Mutating a nanobody against a stress-response A/B barrel protein

The target is a stress-response A/B barrel domain-containing protein from Mycenaceae.

Target sequence: MTAGRARAIAVFKTRTQLSPDDVRASLNHMIEAVKGLPIIQENFLKYEVSIKSERPSGTLASELGLQETEFSAMVLMEAESQDKIHKTLTDPGYRKLLAGALEHFTEREHFHFFPAEVTTVIDK

Starting nanobody, numbered sequentially along the chain: QLQLVESGGGLVQAGGSMRLSCAASRNIDDVDMGWHRQAPGKQRELVAKIYRDRISYADSVKGRFTISRDNTKNTVYLQMNSLKVEDTAVYYCAAFIFEDFELYWGQGTQVTVSS

A model of the two together, with the target as the first chain:
Amino acid sequence: MTAGRARAIAVFKTRTQLSPDDVRASLNHMIEAVKGLPIIQENFLKYEVSIKSERPSGTLASELGLQETEFSAMVLMEAESQDKIHKTLTDPGYRKLLAGALEHFTEREHFHFFPAEVTTVIDK
Amino acid sequence: QLQLVESGGGLVQAGGSMRLSCAASRNIDDVDMGWHRQAPGKQRELVAKIYRDRISYADSVKGRFTISRDNTKNTVYLQMNSLKVEDTAVYYCAAFIFEDFELYWGQGTQVTVSS
Repeated sequence: MTAGRARAIAVFKTRTQLSPDDVRASLNHMIEAVKGLPIIQENFLKYEVSIKSERPSGTLASELGLQETEFSAMVLMEAESQDKIHKTLTDPGYRKLLAGALEHFTEREHFHFFPAEVTTVIDK
Repeated sequence: QLQLVESGGGLVQAGGSMRLSCAASRNIDDVDMGWHRQAPGKQRELVAKIYRDRISYADSVKGRFTISRDNTKNTVYLQMNSLKVEDTAVYYCAAFIFEDFELYWGQGTQVTVSS
């Protein structure tokens, strides 16, 4: 039986006042907070945090003739259903985590969120 | 557990100045401290933040407001100069402790700017 695959993706720009080292240190604390939420452990198949590379911006994007993004972080969330994602993200514990993330890392207008449909092209 | 107590609010005429204080119940050396405000019928908005030696301001208050702190007194200040009627709001102190990933709020202090 194939398990359901629903995703939600958040992308955000970190505050310019935070150095890369500040972001990495604070991200470690966020990761531990996420691990400690029972609702995450119960409902999510995947919770991944990606940080924009430390390398100088524009190297690969420039080679490809593309603009460098101003987003500096991404969170990928995966569960068996969008309903489970909704229940998790509206849980008081997660709302508290989100409030802290918005206060420390970013601003509401720089935080973008969307649910996603998944099509697997390569599965290794 | 962290408690925050704001003080220094009140009534002031446009063009005037006022200083808010936020006393914390613990050491704030490595705490992300900030001031937010909420005007009637509006969403709470960030006004100023201080974390270590880094400071930021909302565009609407740049050049008029100054955030500072005294770590020996566990207190953060917001000096507000050239006050405008649109600065009228309840001002809240906020503290984020990233080791716990916890966000704490004070009870707020009213600032009213009359024309």

Every structure and binding effect described here is computed, not measured.

Step 1. Problem: Does the F101I variant retain less affinity than the starting design? Solution: Yes, it is predicted to retain far less. In the binder's CDR3, F101 nestles among target H29, M30, A33, L97, A101 and F105. Isoleucine yields no reliable model of the complex, perhaps because it cannot fill this largely hydrophobic pocket as a ring does. The starting sequence remains the working design.

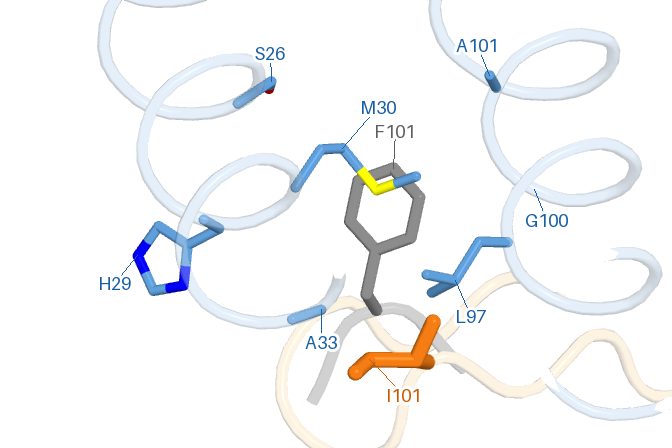
F101I near target H29, M30, A33 and L97, with the old side chain gray, the new one orange and target residues blue. In every panel, a dashed line is a polar contact in that particular model; only those that persist from model to model count as bonds in the text.

Step 2. Problem: Could you tell me whether Y51N tends to improve or spoil binding? Solution: It is predicted to spoil it badly. Y51 in CDR2 rests against target L18, D22 and H104. With the small, polar asparagine, which probably cannot cover that surface, the binder's placement becomes uncertain. The mutation is dropped.

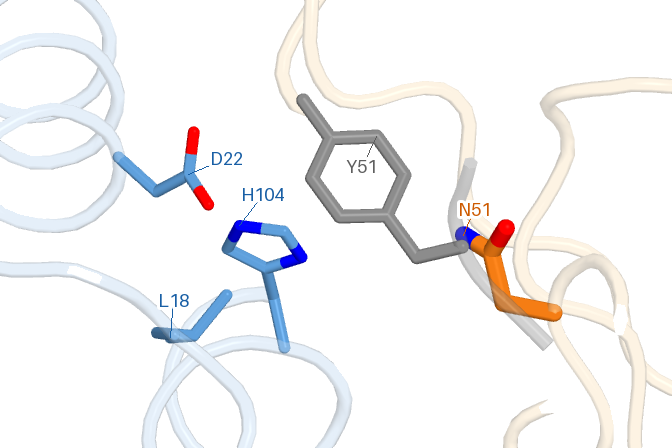
Y51N beside target L18, D22 and H104.

Step 3. Problem: Weaker or stronger: the binder with D32Y? Solution: Much weaker, by prediction. D32 in CDR1 forms a hydrogen bond with target H104, whereas the variant cannot be placed with confidence. A bulky ring may not fit where the short carboxylate does, and D32 stays.

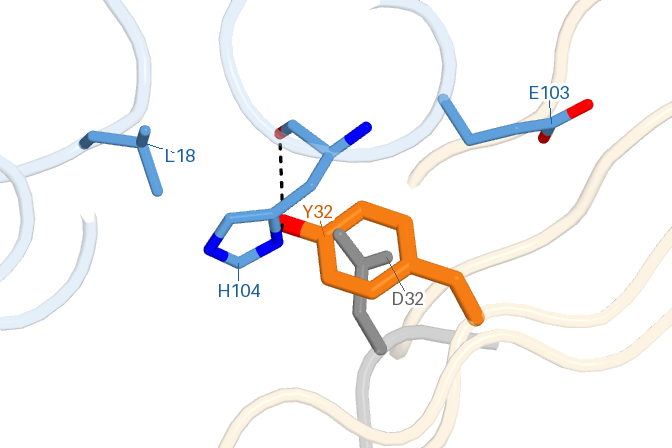
D32Y beside target L18, E103 and H104.

Step 4. Problem: May I ask whether F96R reduces the binder's hold on the target? Solution: Yes, the modelled hold is greatly reduced. F96 in CDR3 lies against a helix at target G100 and H104. Glycine leaves a flat patch that plausibly suits a ring better than a flexible, charged chain. Arginine gives no dependable complex and is discarded.

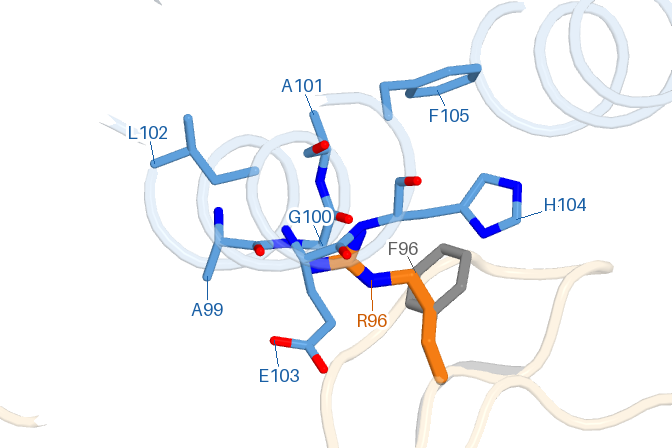
F96R laid onto the earlier pose, near target G100, E103 and H104.

Step 5. Problem: Is L103Q deleterious to binding? Solution: No, it is predicted to be advantageous. L103 in CDR3 touches target A99 and E103, while glutamine finds no lasting partner. The binder shifts: its H36 and K49 lose hydrogen bonds to target E103, and its K49 and R54 sit near the like charge of target R15, against which R54 now packs in place of K49. These contacts do not explain the gain. L103Q joins the working design.

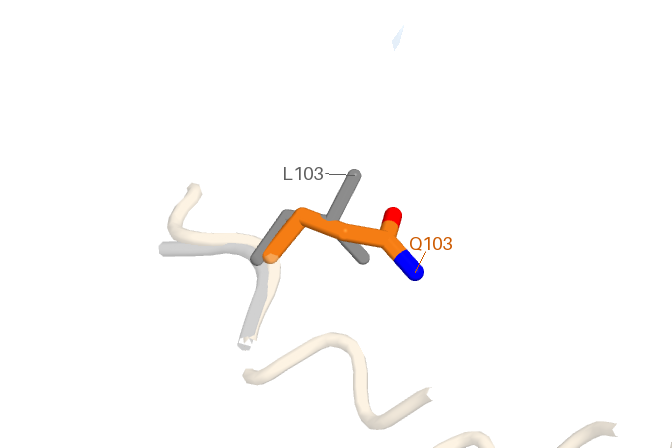
L103Q, with the old binder laid onto the new pose and no target residue near enough to draw.

Step 6. Problem: Would D53R+E102K disrupt binding? Solution: Yes, computed binding is severely disrupted. D53 in CDR2 only grazes target Q17, while E102 in CDR3 forms a salt bridge with target K96. Reversing both charges leaves no trustworthy complex. Repulsion from target K96 could contribute, but the two effects cannot be separated. Neither mutation is kept.

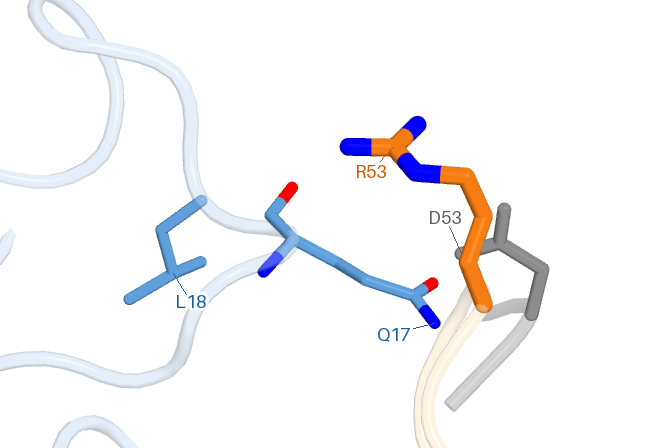
D53R laid onto the earlier pose, near target Q17 and L18.

Step 7. Problem: Does the Y51K+E102D variant retain less affinity than the working design? Solution: Yes, its predicted affinity is far lower. The pair removes the CDR2 ring lying on target L18 and H104 and shortens the CDR3 acid that reaches target K96. No convincing complex emerges, and both are dropped. Step 2 suggests that losing the ring could be enough, though E102D may contribute.

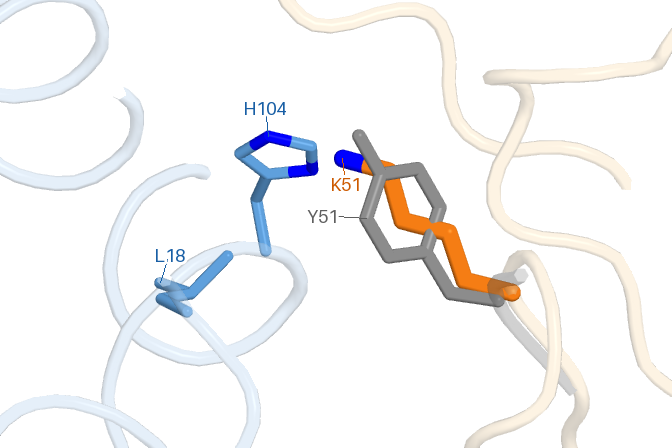
Y51K laid onto the earlier pose, near target L18 and H104.

Step 8. Problem: Please tell me, does Y51K+F98N improve or spoil binding? Solution: It is expected to spoil it severely. Besides replacing the CDR2 ring, it removes F98 of CDR3, which now contacts target S26, H29, G100, H104 and F105. The binder finds no clear position with these polar replacements. Neither can be blamed alone, and both are rejected.

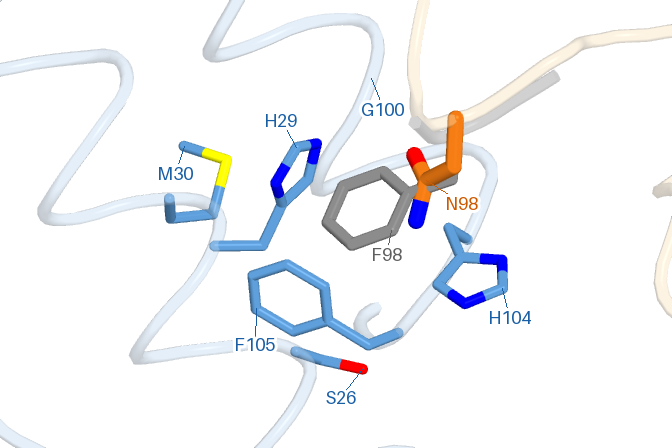
F98N laid onto the earlier pose, near target S26, H29, H104 and F105.

Step 9. Problem: Weaker or stronger: the binder with F96R, now alongside Q103? Solution: Again much weaker in the prediction. In the shifted arrangement, F96 of CDR3 leans on target G100 and E103. Arginine might seem a partner for that glutamate, yet it gives no reliable placement, suggesting that the ring's packing matters more. F96 stays.

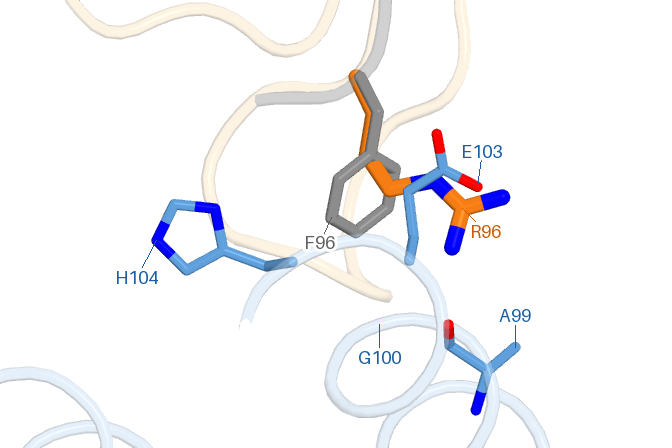
F96R laid onto the earlier pose, near target A99, G100, E103 and H104.

Step 10. Problem: If I may ask, does F98P reduce the binder's hold? Solution: No, the predicted hold becomes firmer. Proline keeps only target H104 from this CDR3 position's broad contacts, and gives up a backbone hydrogen bond to target H29. However, the binder shifts again: its H36 and K49 regain their hydrogen bonds to target E103, and the like-charge crowding at target R15 eases. Proline may stiffen the loop in a shape that favors this seating. F98P is carried forward.

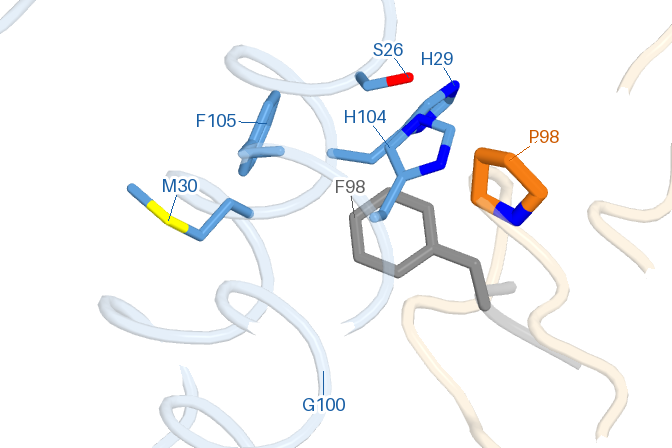
F98P beside target S26, H29, G100, H104 and F105.

Step 11. Problem: Is R52K+Q103M deleterious to binding? Solution: No, it is computed to be advantageous. In CDR2, lysine preserves arginine's salt bridge with target D22. In CDR3, methionine still lies against target E103, without the hydrogen bond glutamine had by now formed there. Binder F101 gains contact with target H29 and A33, which may explain the benefit, although neither mutation can be credited alone. Both enter the working design.

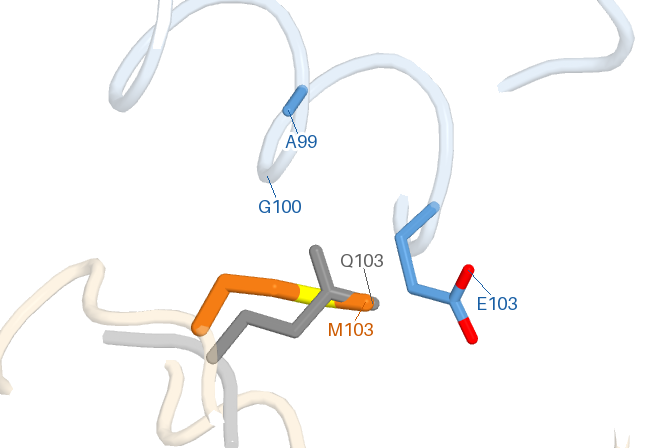
Q103M beside target A99, G100 and E103.

Step 12. Problem: Would F96S+E99S disrupt binding? Solution: Yes, modelled binding is strongly disrupted. In CDR3, S99 touches target H29 as E99 does, but S96 only brushes target G100, E103 and H104, where the ring had a steady seat. Binder F101 gains target S26 and H104 while losing target A33. The missing ring is a plausible cause, though not isolated here. The pair is dropped.

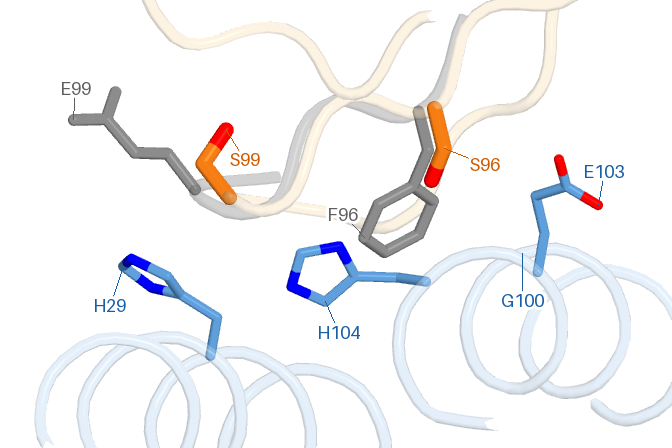
F96S+E99S beside target H29, G100, E103 and H104.

Step 13. Problem: Does the F101R variant retain less affinity than the working design? Solution: Yes, far less is predicted. F101 of CDR3 fills the pocket lined by target M30, A33, L97 and F105, where burying a charge is probably costly. As with isoleucine, no credible complex results, so phenylalanine remains.

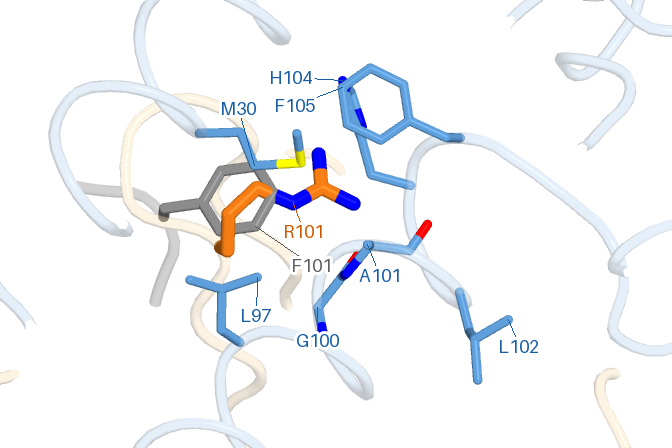
F101R laid onto the earlier pose, near target M30, L97, A101 and F105.

Step 14. Problem: Could you say whether F96L tends to improve or spoil binding? Solution: It is predicted to spoil it greatly. Leucine keeps this CDR3 position's contacts with target G100 and H104 and adds target E103, so local contacts do not explain the drop. Binder F101 loses target A33, as in step 12, hinting that the flat F96 ring helps position the loop. F96L is rejected.

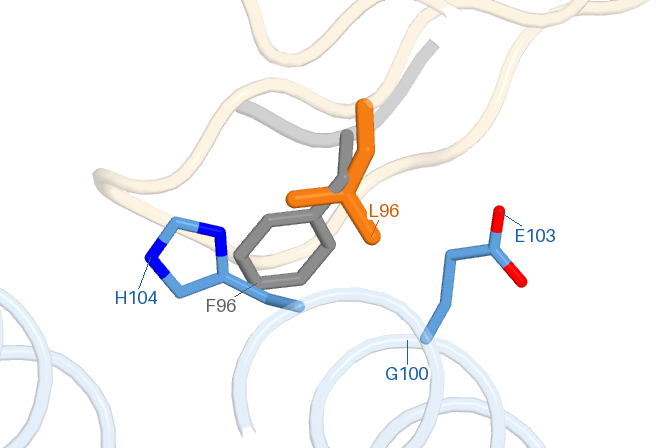
F96L beside target G100, E103 and H104.

Step 15. Problem: Weaker or stronger: the binder with R54S? Solution: Far weaker, as modelled. R54 in CDR2 forms a salt bridge with target D22 and a hydrogen bond to the backbone of target Q17. Serine loses both, though it still touches that glutamine. Its new hydrogen bond to target R15, and a salt bridge from binder D32 to the same arginine, apparently cannot compensate. R54 stays.

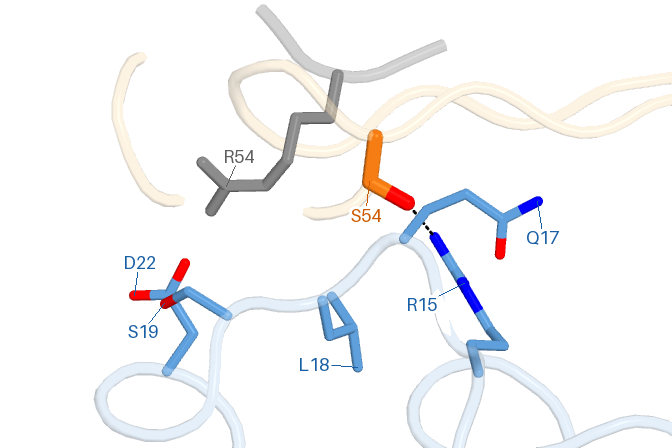
R54S beside target R15, Q17 and D22.

Step 16. Problem: Might I ask whether Y51F reduces the binder's hold? Solution: No, the predicted hold is about the same. Phenylalanine covers target L18, D22 and H104 as tyrosine does, so this CDR2 position seems to need the ring but not the hydroxyl. The salt bridge from binder E102 to target K96 disappears without evident cost. With nothing gained, the working design keeps Y51.

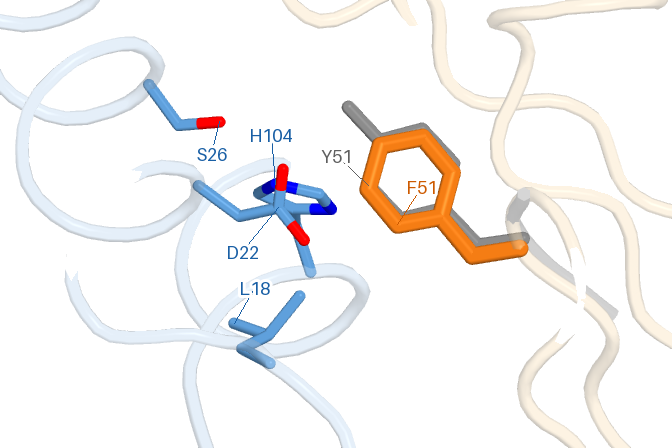
Y51F beside target L18, D22, S26 and H104.

Step 17. Problem: Is D32Y deleterious in the present working design? Solution: Yes, it is predicted to be highly deleterious. D32 of CDR1 sits near the like charge of target E103, but also touches and hydrogen-bonds to target H104. Tyrosine removes the charge yet again leaves the binder without a clear position, suggesting that the compact polar fit outweighs any repulsion. D32 is retained.

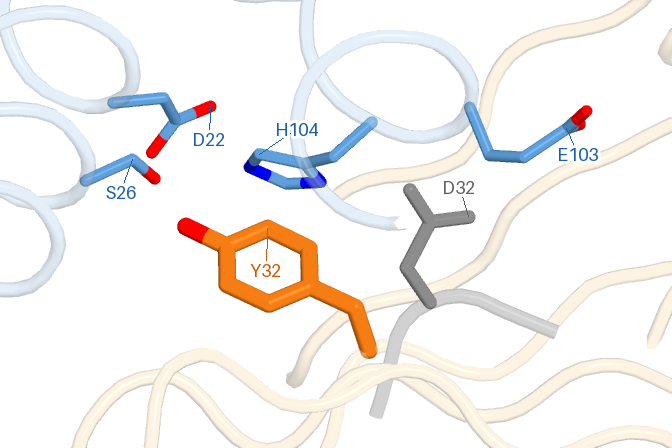
D32Y beside target D22, S26, E103 and H104.

Step 18. Problem: Would P98I+M103Q disrupt binding? Solution: Yes, a large loss is predicted. In CDR3, isoleucine presses on target S26, H29 and H104, which proline now only skims, while glutamine touches target E103 as methionine does. Elsewhere, binder K49 loses target R15 and binder F101 loses target H29. Extra local contact may come at the expense of overall seating, but the mutations' shares are unknown. Both are dropped.

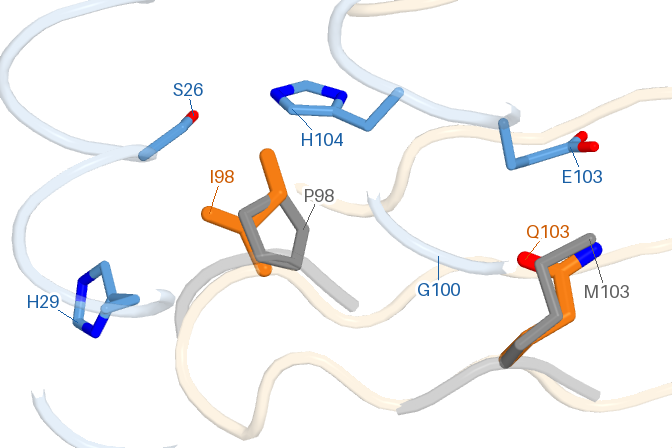
P98I+M103Q beside target S26, H29, E103 and H104.

Step 19. Problem: Does the R54H variant retain less affinity than the working design? Solution: Yes, it is expected to retain much less. Histidine preserves this CDR2 position's packing and backbone hydrogen bond with target Q17, but not the salt bridge to target D22. Serine loses that bridge too, which points to arginine's charge and reach as the important features. R54 stays.

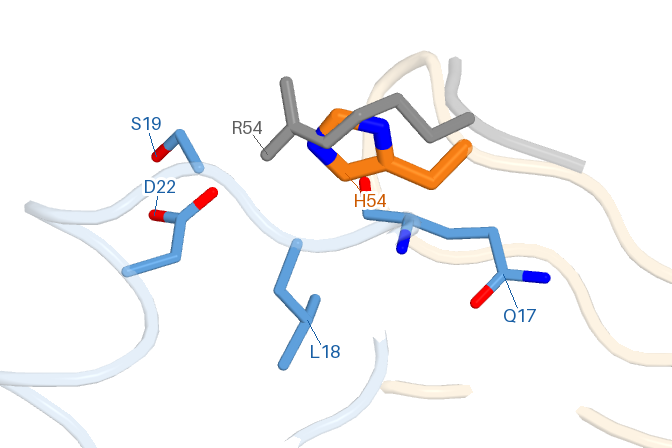
R54H beside target Q17, L18, S19 and D22.

The best design carries R52K+F98P+L103M relative to the start. It is predicted to bind far better than the starting nanobody, with moderate confidence in the modelled interface.

Final sequence: QLQLVESGGGLVQAGGSMRLSCAASRNIDDVDMGWHRQAPGKQRELVAKIYKDRISYADSVKGRFTISRDNTKNTVYLQMNSLKVEDTAVYYCAAFIPEDFEMYWGQGTQVTVSS

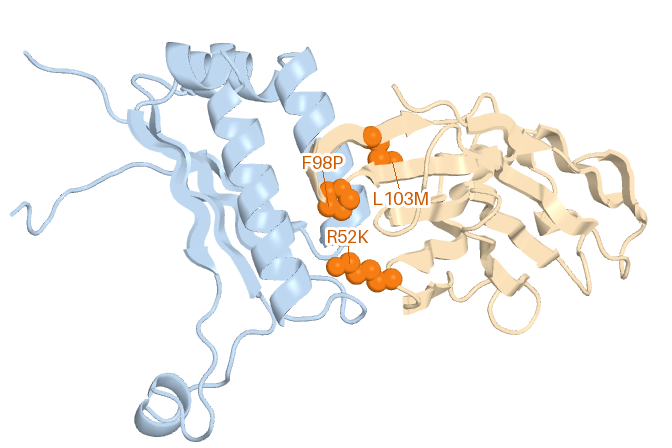
The whole final complex, with the target pale blue, the binder pale orange and side chains that differ from the start as orange spheres.

Against this target, the predictions favor aromatic anchors on the binder: F101 in the pocket around target M30, A33, L97 and F105, F96 against target G100 and H104, and tyrosine or phenylalanine at 51 over target L18 and H104. Around these they favor matched polar groups, with binder R54 and K52 pairing with target D22, binder K49 and framework H36 engaging target E103, and binder D32 bonding to target H104. Proline at binder position 98 is favored despite little contact, and methionine at 103 is supported in combination with K52.

The predictions disfavor replacing the anchor rings with aliphatic, polar or charged side chains, putting tyrosine at binder position 32, removing the charge of binder R54, or reversing binder D53 and E102 together. Added contacts alone do not promise better predicted binding, which seems to depend more on how the whole nanobody is seated.